Biochemist: The target is a putative signal transduction protein from Betaproteobacteria: MAGQTPDSAPQEQQDLDRLAREIGIPPCPAILGRFSAEMHRPEPDMRKLADLIATDIALSAALLKLVNSPFYGLRTKATNPQQALSIIGLRAAANLVTGLILRHAFPASGSALMERFWEQSARIAAAALVTARRIRGIDLDEAHTYALFRDCGMPVMISKFGDYGHVIDRLEHVPGVQVMAVEQTDYQYSHARVGYALARGWLLPEPFCRAILYHHDFEKVATGRREVEPANRKLVAFGLLMEQIAAFRSGGGVCPDWESGEKFVLETLAITPEEIIAIAQEPELEAG

The starting minibinder is: GVTEEEIQRLAEAMMRLAREVGEIISEEKARSDAEFALDFFRDAGETYEDTLEFVEHYFDQKR

Structural biologist: All structures and outcomes here come from computed predictions, not measurements.

Biochemist: True or false: the Q61F mutant and the starting design bind about equally.

Structural biologist: False; it is predicted to bind worse. The edit replaces a polar amide on the binder's third helix with an aromatic ring. Neither design is placed reliably on the target, so contacts can't explain the drop.

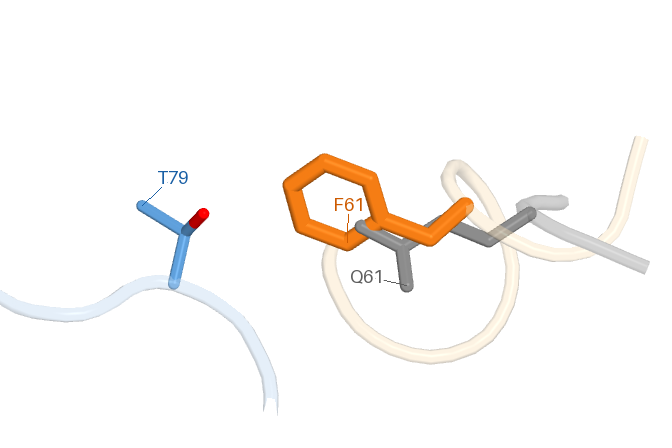
Q61F near target Thr79, with the old side chain gray, the new one orange and target residues blue. Only one of the repeated predictions is pictured each time, with dashes for its possible hydrogen bonds; the text follows the consensus of the predictions, so the two can differ.

Biochemist: Is it correct that S32A outperforms the running best, still the starting design?

Structural biologist: No, predicted performance is on par. The binding mode remains uncertain, but the serine hydroxyl on the binder's second helix seems to matter little. The edit isn't kept.

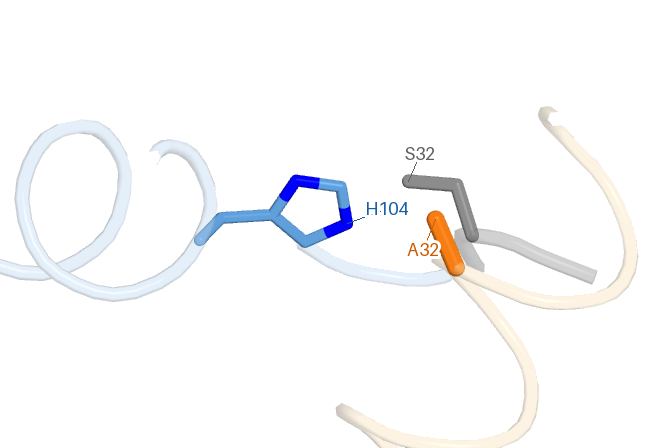
S32A, shown with target His104.

Biochemist: Does D33A make this a better binder?

Structural biologist: No, a worse one in the predictions. Alanine removes a carboxylate from the second helix. There is no dependable placement to inspect, though losing the charge or its hydrogen bonding could be the cost.

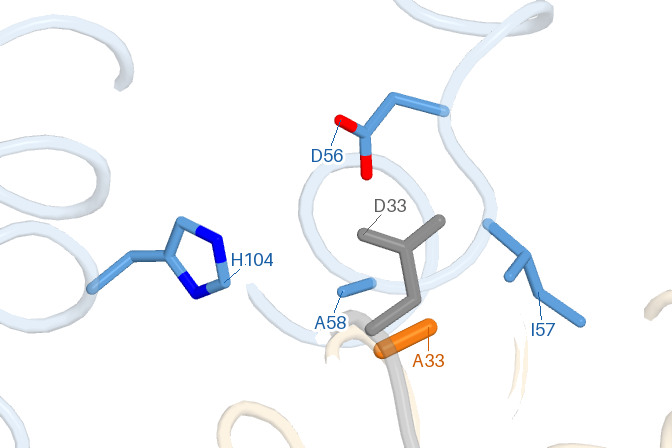
D33A, shown with target Asp56, Ile57, Ala58 and His104.

Biochemist: Consider D33Y. Does it raise, lower or preserve binding?

Structural biologist: It lowers predicted binding, again without a settled position on the target. Tyrosine can form hydrogen bonds, but a neutral hydroxyl on a large ring apparently doesn't substitute for a short acid.

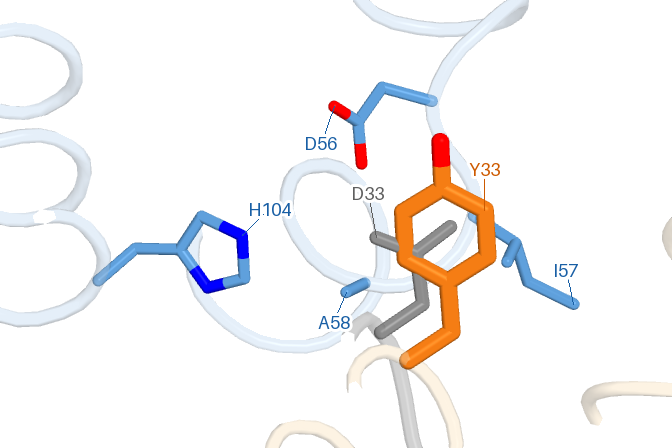
D33Y, with target Asp56, Ile57, Ala58 and His104.

Biochemist: True or false: F36D and the running best bind about equally.

Structural biologist: False; the mutant is expected to bind worse. A large hydrophobic side chain on the second helix becomes small and charged. Contacts are unresolved, but the edit may remove surface useful for packing.

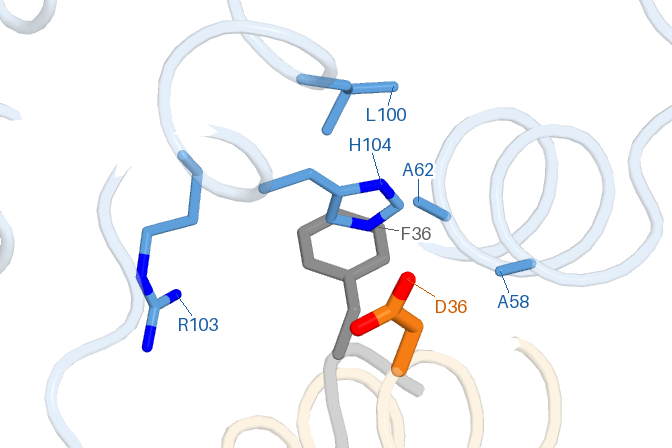
F36D, shown with target Ala58, Ala62, Leu100, Arg103 and His104.

Biochemist: Is it fair to say D33I outperforms the running best?

Structural biologist: No, it is predicted to underperform, and its placement is unclear. Small, aromatic and branched replacements all fall short at binder position 33, suggesting that the carboxylate itself matters.

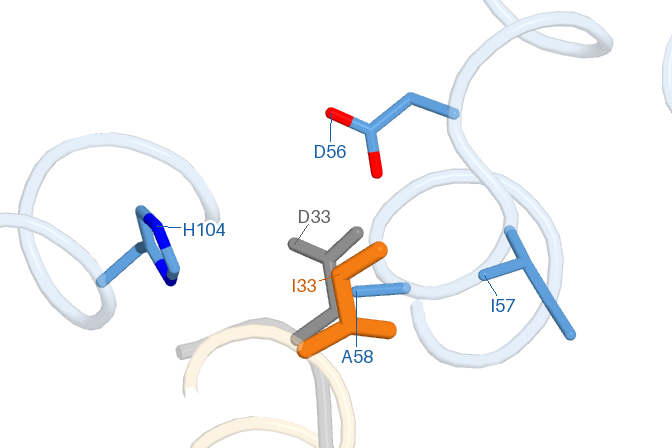
D33I alongside target Asp56, Ile57, Ala58 and His104.

Biochemist: Does D39S improve the binder?

Structural biologist: No, computed binding is about the same. I have no trustworthy contacts to compare, but in this background the second helix tolerates a small neutral residue in place of this acid. The running best keeps Asp39.

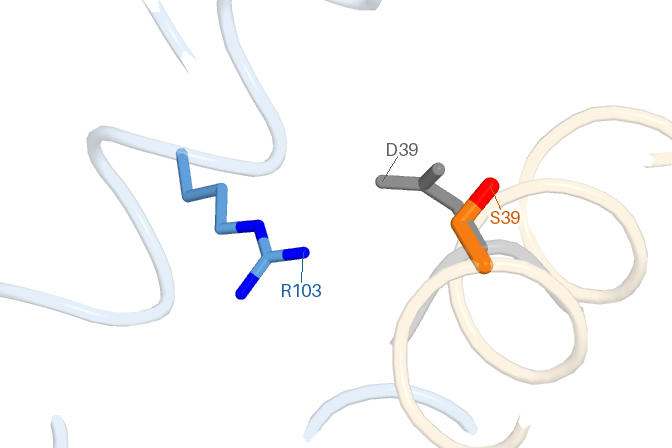
D39S, shown with target Arg103.

Biochemist: Take F36S. Does binding rise, fall or hold?

Structural biologist: It is predicted to fall. Serine adds no charge, so the problem shared with F36D is probably loss of the ring, although no reliable complex confirms that.

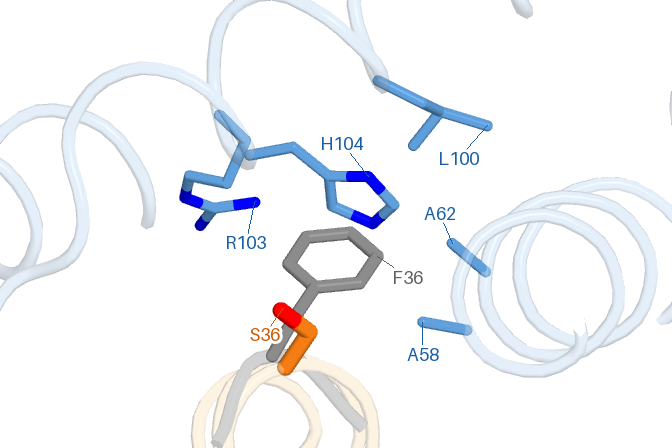
F36S, with target Ala58, Ala62, Leu100, Arg103 and His104.

Biochemist: Suppose I claim F41I and the running best bind about equally. True or false?

Structural biologist: True, according to the predictions. The original phenylalanine on the second helix has no assignable contacts, while isoleucine just grazes target Lys65. Both are hydrophobic, which may explain the tolerance. Phenylalanine stays.

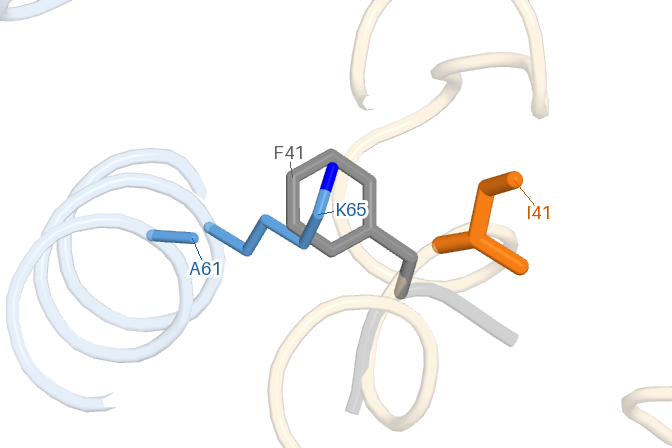
F41I, shown with target Ala61 and Lys65.

Biochemist: Is it correct that K29N outperforms the running best?

Structural biologist: Incorrect; its modelled binding is weaker. A long, positive side chain on the second helix becomes a short, neutral amide. That could remove an electrostatic attraction, but neither design docks clearly enough to tell.

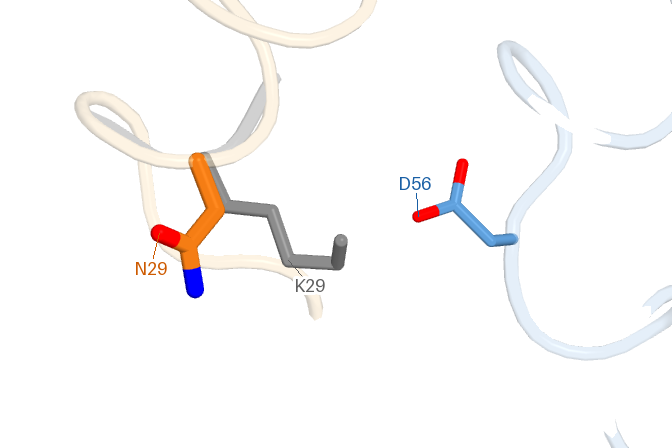
K29N, shown with target Asp56.

Biochemist: Does A37L make a better binder?

Structural biologist: Yes, it is predicted to, and it becomes the running best. With alanine, the binder has no well-defined position; now its Leu37, on the second helix, rests against target Ala58. The longer hydrophobic side chain plausibly fills space over that small residue and helps seat the helix.

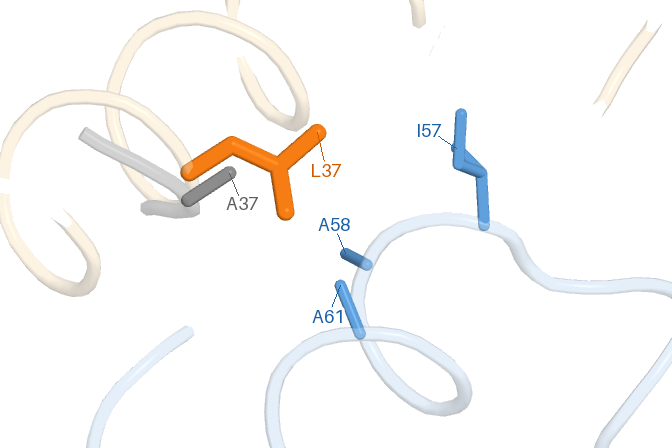
A37L, shown with target Ile57, Ala58 and Ala61.

Biochemist: Consider E46D on top of A37L. Does it raise, lower or preserve binding?

Structural biologist: It raises predicted binding greatly and is carried forward. At this binder loop position, both glutamate and aspartate form a salt bridge with target Lys65. Elsewhere, binder Phe40 gains packing against target Arg103, while binder Lys29 loses its salt bridge to target Asp56. Shortening the acid by one methylene may shift how the binder sits, though the contacts don't fully explain so large a gain.

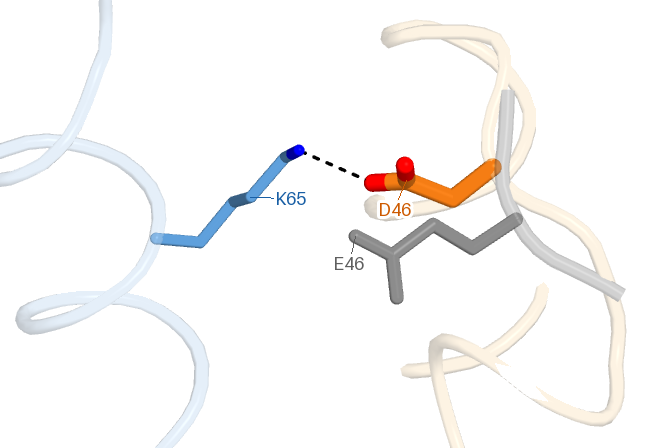
E46D, shown with target Lys65.

Biochemist: True or false: adding H57R leaves binding about equal to the running best's.

Structural biologist: False; predicted binding is worse. Binder His57, on the third helix, lies against target loop residue Thr79 and hydrogen bonds to its backbone. Arginine finds no lasting contact, perhaps because it is too long and flexible for that spot. Binder Leu37 also loses contact with target Ala61, and binder Glu35 leaves target Pro107 while gaining a hydrogen bond to the backbone of target Ser109. Histidine stays.

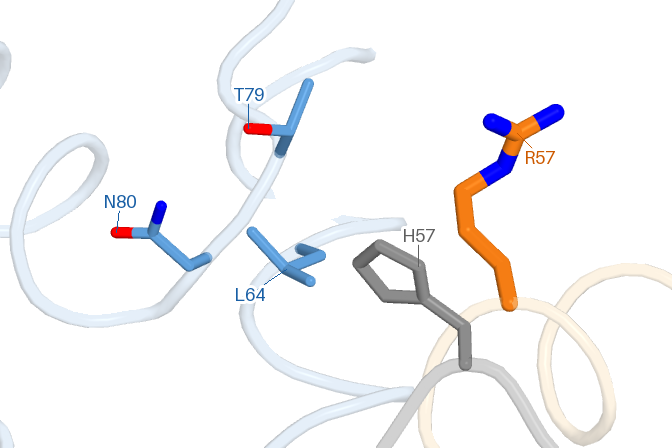
H57R, shown with target Leu64, Thr79 and Asn80.

Biochemist: Is it correct to say E35D outperforms the running best?

Structural biologist: Correct; it is predicted to bind better, and the edit is kept. Binder Glu35, on the second helix, leans on target loop residues Pro107 and Ser109 and hydrogen bonds to Ser109. Aspartate retains only the hydrogen bond. Lost packing doesn't explain a gain, but a shorter side chain may give up less flexibility to make that bond.

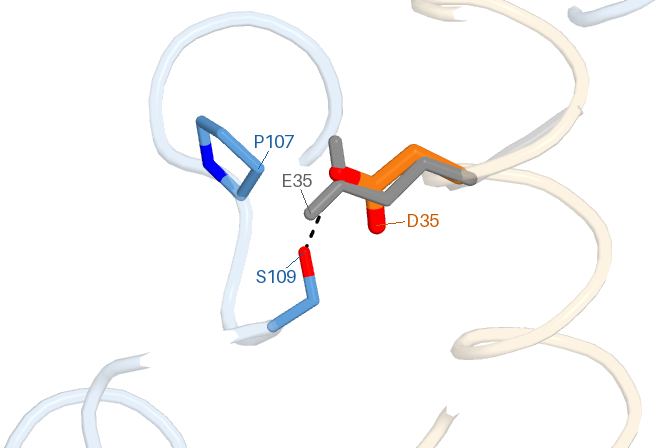
E35D, shown with target Pro107 and Ser109.

Biochemist: Which design is best overall?

Structural biologist: The one combining A37L, E46D and E35D, which has a confidently modelled interface and is predicted to bind far better than the start: GVTEEEIQRLAEAMMRLAREVGEIISEEKARSDADFLLDFFRDAGDTYEDTLEFVEHYFDQKR

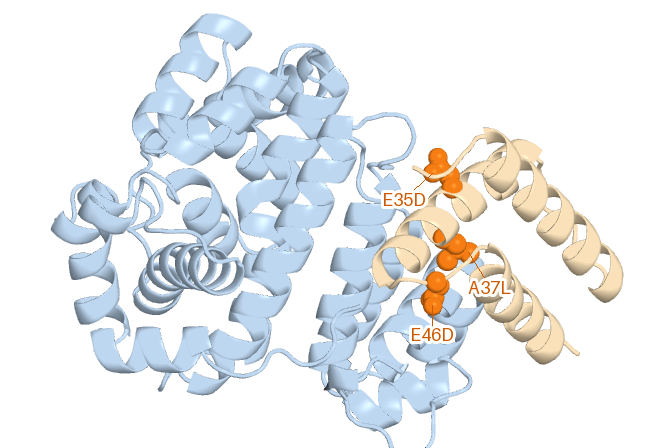
The final complex, with the target pale blue, the binder pale orange and the side chains changed by E35D, A37L and E46D as orange spheres.

Biochemist: So what does this target want from a binder?

Structural biologist: The predictions favor large hydrophobic side chains over the target's helical patch of Ala58, Ala61 and Ala62. Binder Phe36, Leu37, Phe40 and Phe41 cover it, with Phe36 also reaching target Arg103 and His104. Alongside, binder Met14, Val55, Tyr58 and Phe59 gather around target Ile57, and binder Phe54 meets target Leu64 and Lys65, though no edit tests those positions.

Around that core, they favor short acids: binder Asp46 pairs with target Lys65, Asp35 with target Ser109, and Asp33 with target His104, despite the nearby negative charge of target Asp56. Binder His57 holds target Thr79. Binder Asp39 and Asp43 form salt bridges with target Arg103, although serine at 39 is tolerated in the starting design.

They argue against trading binder Phe36 for a small polar residue, Asp33 for a nonpolar or aromatic one, or His57 for arginine. K29N and Q61F also lower predicted binding. Except for H57R, these warnings come from the starting background, where the binder's placement is uncertain.